# Side-chain swaps in a minibinder against a DUF4019 protein

The target is a DUF4019 domain-containing protein from an unclassified Novosphingobium.

Target sequence: MTISLALLALTALSSTEQAPATTSLSSSPVVVPTAVSEQAAVRSAEAFLALIDRDDWAASWQATHKSFQLLNTVDWWAKASDGVRGRVGKPITRRLERVDFTPAPPNGYWTVTFKARYAEAGEVTETLQMASEDGGWKVTGITAV

Starting binder sequence: NISDDEILYFNPPEIVLLFEDLSEEDKKDVKKRFKEIHKNFDDPKEYIKGLQELLKIVKEKLQ

In silico complex, binder last:
Amino acid sequence: MTISLALLALTALSSTEQAPATTSLSSSPVVVPTAVSEQAAVRSAEAFLALIDRDDWAASWQATHKSFQLLNTVDWWAKASDGVRGRVGKPITRRLERVDFTPAPPNGYWTVTFKARYAEAGEVTETLQMASEDGGWKVTGITAV
Amino acid sequence: NISDDEILYFNPPEIVLLFEDLSEEDKKDVKKRFKEIHKNFDDPKEYIKGLQELLKIVKEKLQ
Repeated sequence: MTISLALLALTALSSTEQAPATTSLSSSPVVVPTAVSEQAAVRSAEAFLALIDRDDWAASWQATHKSFQLLNTVDWWAKASDGVRGRVGKPITRRLERVDFTPAPPNGYWTVTFKARYAEAGEVTETLQMASEDGGWKVTGITAV
Repeated sequence: NISDDEILYFNPPEIVLLFEDLSEEDKKDVKKRFKEIHKNFDDPKEYIKGLQELLKIVKEKLQ
């Protein structure tokens, strides 16, 4: 499998909102953000958090990136998540605050940030890192402060 | 107002992304080190320090 094949063909090519649709072709090892990938990453982050909000630790773990799963067993994840739930309380509200792209090989990653409120913790800023896998975007990390 | 232990699941994306490029032997080593780091989850300072050290090790394995 060659890098050039994978990286290029697709962005079909990188043609996005350009009026004169002759932006070329070219393959680049540098990944650029697209609105489609941004929206997909945000929806995936929201779906992940919906599972978290229901305390469905096993399903939330299943929604993470494969390498996240290899580094974090489902049993550890469930125990850690349940402990955090006990400290922060039930979720009350959440809104998307910002989305940022980092152009790191192979496909970049999206950082999706929410402002949430929890019954015991109050306001919490939730930051999720999303990486590409199997044509989708999956959680690779989460910080809540 | 959340204090010192608000960090839920800090995993630098670099560790997750670089893990895929490791040899099978190095993947086993990294998984073992990660398990030790997880013992410190309730101590955010030590947890983050462990992850930063692990990231350095992973980068060295790929050089």

All the structures and binding outcomes here are predicted, and none has been measured.

## Candidate 1: L17D+F34L

L17D+F34L is predicted to diminish binding relative to the starting design. Binder L17, in helix 1, rests against target Y109, a contact that aspartate gives up. In helix 2, leucine still reaches target L71 as F34 does. The binder shifts: its F41 picks up target K79, but V16 leaves target T140 and E20 loses its hydrogen bonds to target H65 and S67. A charge replacing a hydrophobic contact is the likelier culprit, though the swaps are not separated.

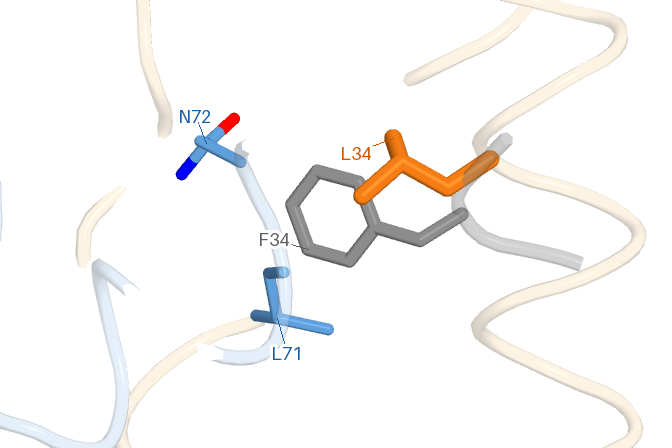
F34L beside target L71 and N72, with the old side chain gray, the new one orange and target residues blue. In every panel, a dashed line is a polar contact in that particular model; only those that persist from model to model count as bonds in the text.

## Candidate 2: K31M+H38W

Predicted affinity falls sharply with K31M+H38W. In the starting design, helix 2 of the binder grazes target L70 and L71 through K31, while H38 hydrogen-bonds to target N72 and lies against W76. The variant cannot be placed reliably on the target. Tryptophan may be too bulky for the histidine's site, but the methionine could also contribute.

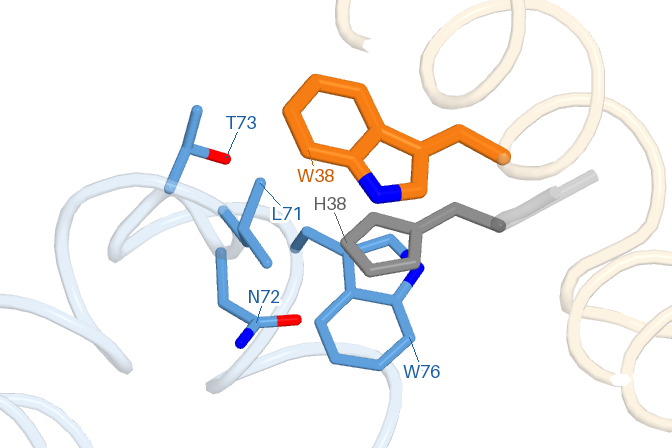
H38W with target L71, N72, T73 and W76.

## Candidate 3: F19W

The calculation strongly disfavors F19W. Binder F19, in helix 1, sits against target L70 and L71, and with tryptophan no dependable complex emerges. Both side chains are aromatic, so I read this as a matter of shape: the leucines accommodate a phenyl ring but apparently not the wider indole.

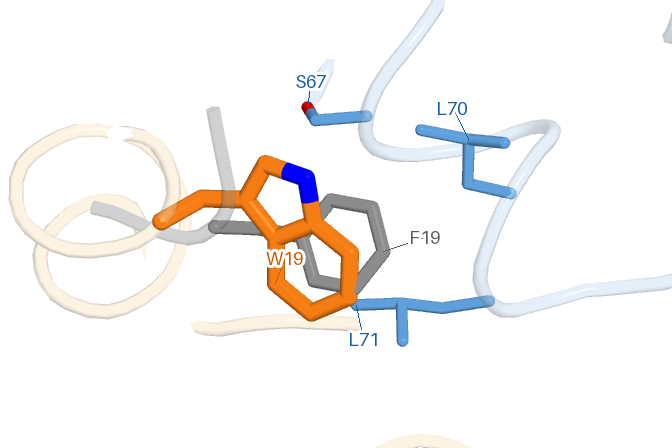
F19W with target S67, L70 and L71.

## Candidate 4: D5E+E20N

With D5E+E20N, predicted affinity falls. Binder position 5, in the N-terminal loop, has no lasting target contact as either acid. E20, in helix 1, hydrogen-bonds to target H65 and S67, whereas the shorter, neutral asparagine keeps only S67. Binder F19 also loses target L70. New hydrogen bonds from binder N11 to target N72 and the I142 backbone seem not to compensate, and the starting design stays ahead.

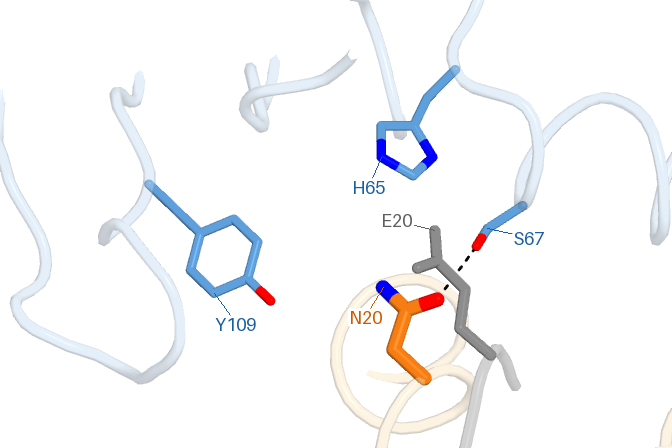
E20N with target H65, S67 and Y109.

## Candidate 5: E20F+Y47M

E20F+Y47M is predicted to diminish binding severely, leaving no trustworthy binding mode. A phenyl ring cannot make the hydrogen bonds that binder E20 forms with target H65 and S67. Methionine, meanwhile, replaces a helix 3 tyrosine that only brushes target W76. The lost polar contacts are a plausible cause, but either swap could be responsible.

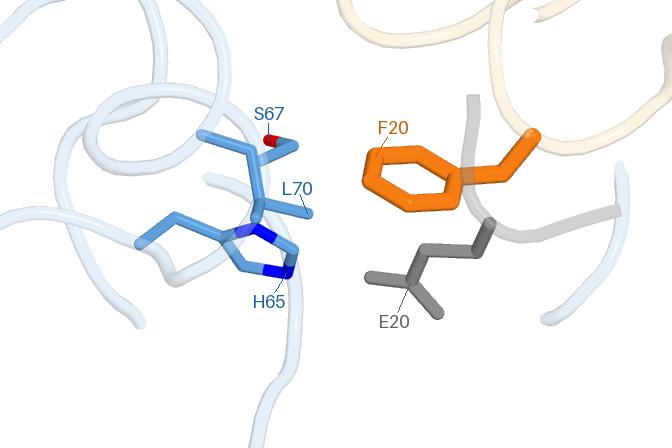
E20F with target H65, S67 and L70.

## Candidate 6: I7K+H38N

I7K+H38N is predicted to boost binding. In the binder's N-terminal loop, I7 touches target T143 and V145, and lysine retains only V145. At position 38, asparagine preserves the hydrogen bond to target N72 and the contact with W76, and adds a backbone hydrogen bond with W76. Binder I2 also gains target V145, and F19 gains target S67. A compact amide appears to suit this site, although the credit cannot be divided between the swaps. Both are carried forward in what is now the best design so far.

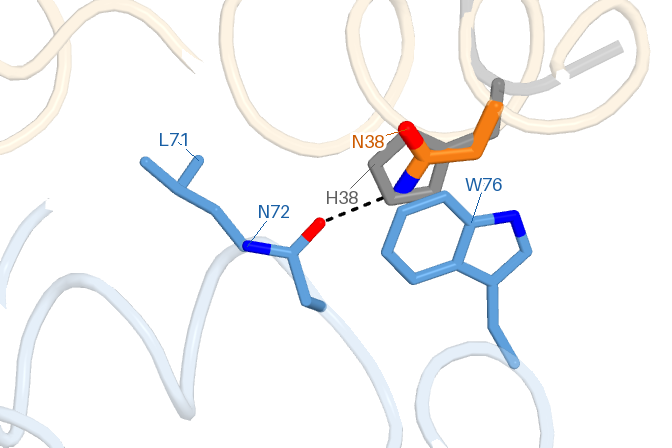
H38N with target L71, N72 and W76.

## Candidate 7: N38D

Against that new baseline, predicted affinity falls steeply with N38D, and the binder's placement becomes uncertain. Aspartate is almost the same shape as binder N38, which hydrogen-bonds with target N72 and W76, but it is charged and its side chain cannot donate a hydrogen bond. Losing the donor, or burying a charge against the target, could explain the result.

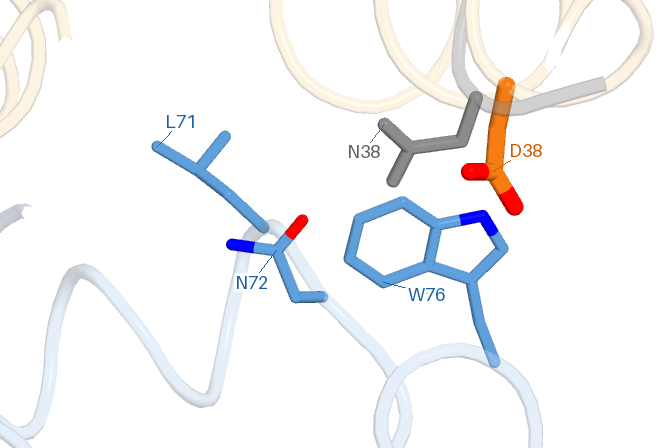
N38D laid onto the earlier design's pose, with target L71, N72 and W76.

## Candidate 8: Y47E

Y47E is heavily disfavored by the calculation. In the best design so far, binder Y47 leans on target W76 from helix 3, and the glutamate variant yields no credible complex. A carboxylate is a poor substitute for a ring beside tryptophan, and the tyrosine may also help hold the binder's helices together.

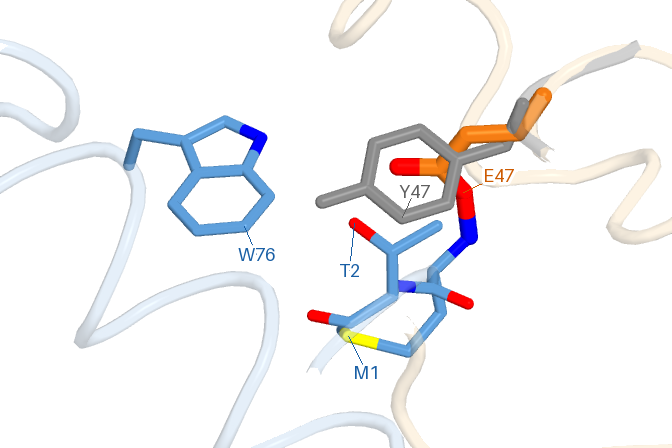
Y47E with target M1, T2 and W76.

## Candidate 9: P13H

A large drop in predicted affinity follows P13H. Binder P13 lies at the start of helix 1, against Q129 on a target strand, and with histidine the model cannot settle on an arrangement. Proline is compact and restrains the backbone, so it may both fit this spot and set up the turn from loop into helix.

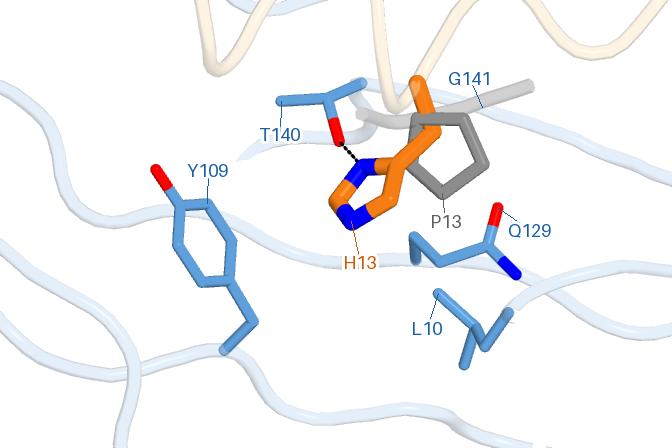
P13H with target L10, Y109, Q129, T140 and G141.

## Candidate 10: P13A+L17F

P13A+L17F is predicted to diminish binding greatly. The swaps alter binder contacts with target Q129 and Y109, respectively, and no reliable complex remains. Since alanine is small, a need for proline's rigidity would fit both substitutions at position 13 better than crowding alone. However, the larger ring at 17 could be enough to cause this result.

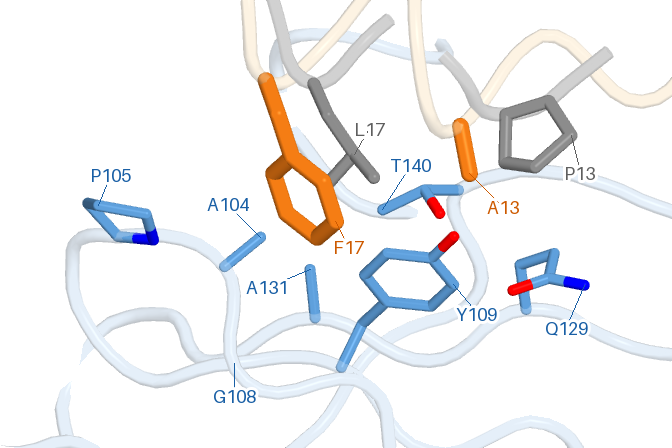
P13A+L17F with target A104, P105, G108, Y109, Q129, A131 and T140.

## Candidate 11: K7P+V16A

The calculation comes out strongly against K7P+V16A, which has no convincing docked structure. Binder K7 touches target V145, while V16 in helix 1 nestles among target S67, F68 and T140. Alanine would leave that space underfilled, and proline could distort the loop running along the target's strand. Either might account for the loss.

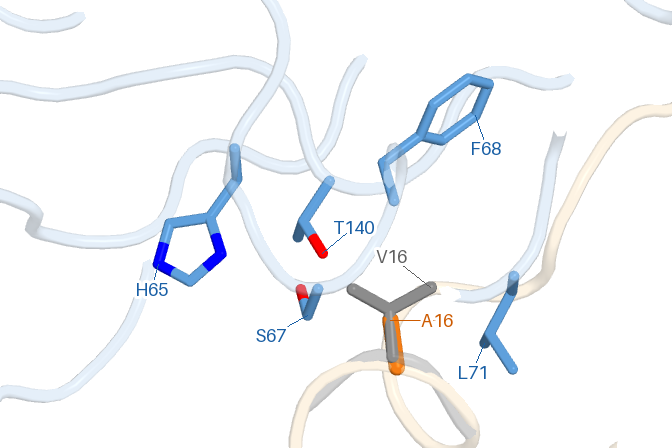
V16A with target H65, S67, F68, L71 and T140.

## Candidate 12: F34Q

Predicted affinity rises with F34Q. Glutamine in binder helix 2 touches target L71 just as phenylalanine does. Nearby, binder K31 now rests on target L70, while I2 lets go of target V145. Leucine also reaches L71 in candidate 1, so that contact needs no ring. A slimmer, more polar side chain may let the helix seat better, though the contacts give only a partial explanation. F34Q joins I7K+H38N in the best design so far.

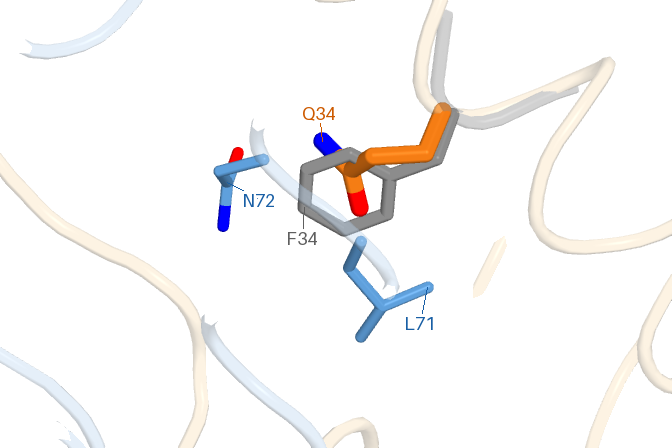
F34Q with target L71 and N72.

## Candidate 13: N11S

N11S leaves predicted affinity essentially unchanged. This binder residue sits in the loop just before helix 1 and touches target F68 as either asparagine or serine. Both are small and polar, which seems sufficient here. The swap is not adopted.

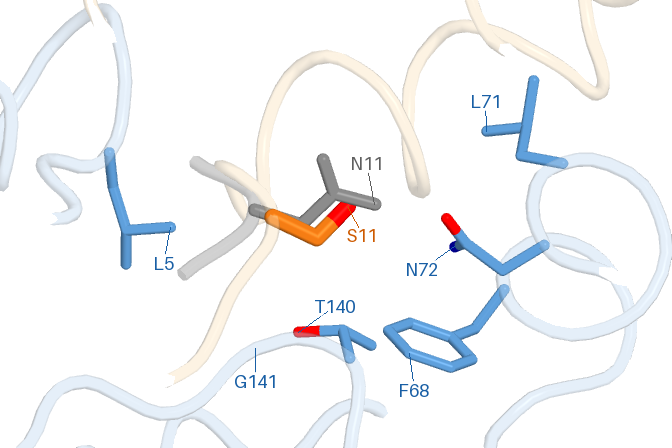
N11S with target L5, F68, L71, N72, T140 and G141.

## Candidate 14: K7L+N38F

K7L+N38F sends predicted affinity far down, and the complex can no longer be modelled with confidence. Leucine ought to suit target V145, since binder position 7 starts out as isoleucine. My suspicion falls on phenylalanine, which brings bulk and cannot reproduce the side-chain hydrogen bonding of binder N38 beside target N72 and W76. That would agree with the tryptophan variant, although neither large ring is tested alone.

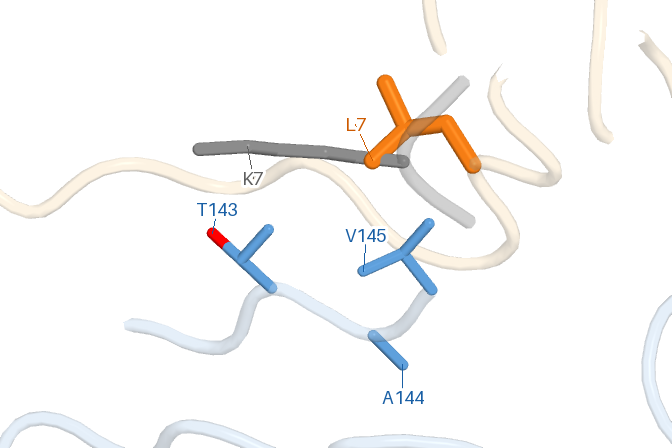
K7L with target T143, A144 and V145.

## Candidate 15: K31H+F41Y

K31H+F41Y is predicted to diminish binding substantially. Histidine at binder position 31 touches target L71 instead of L70. F41, in the loop after helix 2, covers target W76, A80 and V84; tyrosine keeps W76 and A80 but trades V84 for K79. Binder F19 also loses target L70, and E20 its hydrogen bond to target H65. The added hydroxyl may push the ring off its hydrophobic patch, but the histidine could equally disturb the fit.

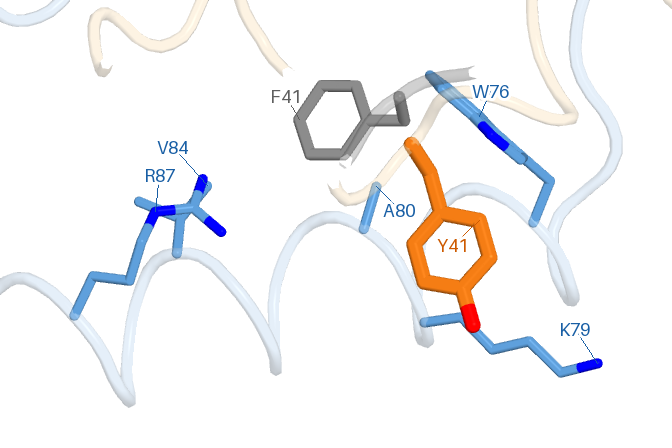
F41Y with target W76, K79, A80, V84 and R87.

## Candidate 16: F10L+E20P

F10L+E20P is strongly disfavored by the calculation, with no well-defined placement on the target. Binder F10 shares a backbone hydrogen bond with target I142, which leucine could in principle keep. Proline at 20 removes the glutamate's hydrogen bonds to target H65 and S67 and probably disrupts helix 1. It is the more suspect swap, though not an isolated one.

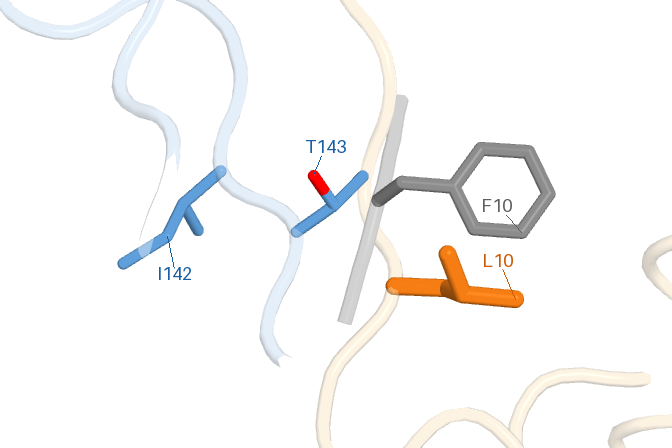
F10L with target I142 and T143.

## Candidate 17: P12Y+V58I

The calculation favors P12Y+V58I. Binder position 12 lies in the loop just before helix 1 and position 58 in helix 3, and neither holds a persistent target contact before or after. The contacts therefore do not explain the gain. A freer loop or a better-filled binder core is conceivable, but speculative. Both swaps enter the best design so far.

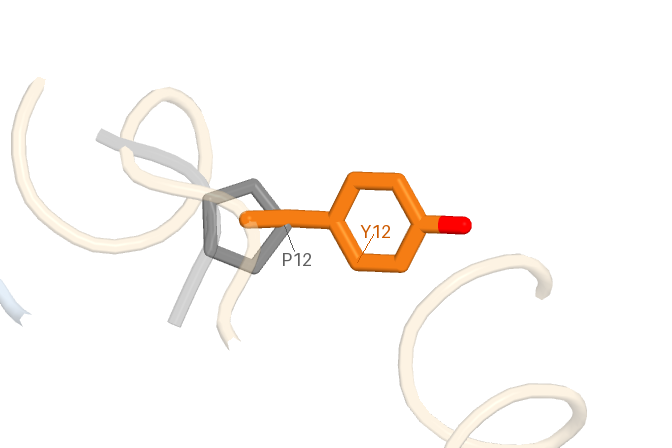
P12Y, with no target residue close enough to be drawn.

## Candidate 18: K31W

K31W is predicted to diminish binding drastically. Binder K31 lies against target L70, and the tryptophan variant finds no dependable fit. Lysine can offer its aliphatic stem to the leucine while keeping its charge in water, which tryptophan cannot imitate. The methionine and histidine variants also fare poorly, although each carries a second swap.

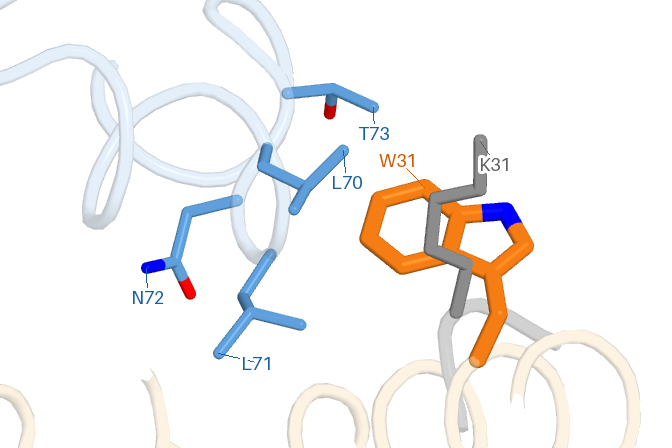
K31W with target L70, L71, N72 and T73.

## The best design and what the target wants

The best design overall is candidate 17, carrying I7K+P12Y+F34Q+H38N+V58I, and its predicted affinity is far above that of the start.

Final binder sequence: NISDDEKLYFNYPEIVLLFEDLSEEDKKDVKKRQKEINKNFDDPKEYIKGLQELLKIIKEKLQ

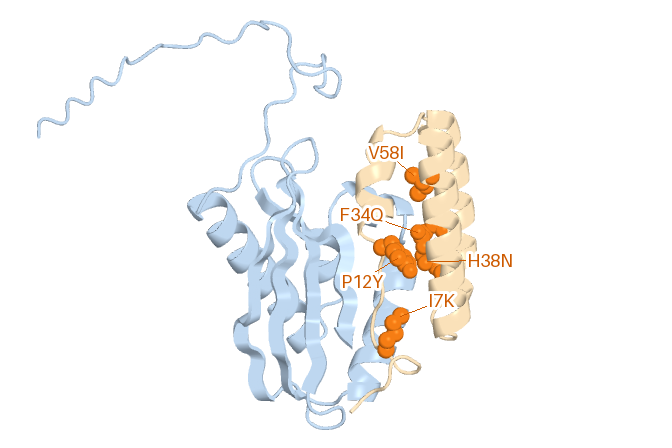
The whole final complex, with the target pale blue, the binder pale orange and side chains that differ from the start as orange spheres.

The predictions favor an extended binder loop along the target's last strand. Binder L8 and Y9 make backbone hydrogen bonds with target A144. L8 also meets target V84, V88 and V124, while Y9 lies against target W77 and I142 and hydrogen-bonds to S81. Neither is swapped, so their importance is inferred from structure alone. Binder N11 ends up hydrogen-bonded to target Q129 and T143, though serine serves about as well in an earlier design.

In binder helix 1, the calculation prefers P13 against target Q129 and closely fitting hydrophobic residues beyond it: V16 at target F68 and T140, L17 at Y109, and F19 at L70 and L71. A long polar side chain, E20, suits target H65 and S67.

Further along the binder, the predictions favor flexible K31 and Q34 beside the target's L70 and L71, a small neutral hydrogen-bonding residue at 38 for target N72, and the aromatic F41 and Y47 around target W76.

The clearest things to avoid, each disfavored on its own, are tryptophan at binder positions 19 and 31, an acid at 38 or 47, and histidine at 13. Paired swaps also argue, less firmly, against large rings at 38, shrinking V16, or replacing L17, E20 or F41.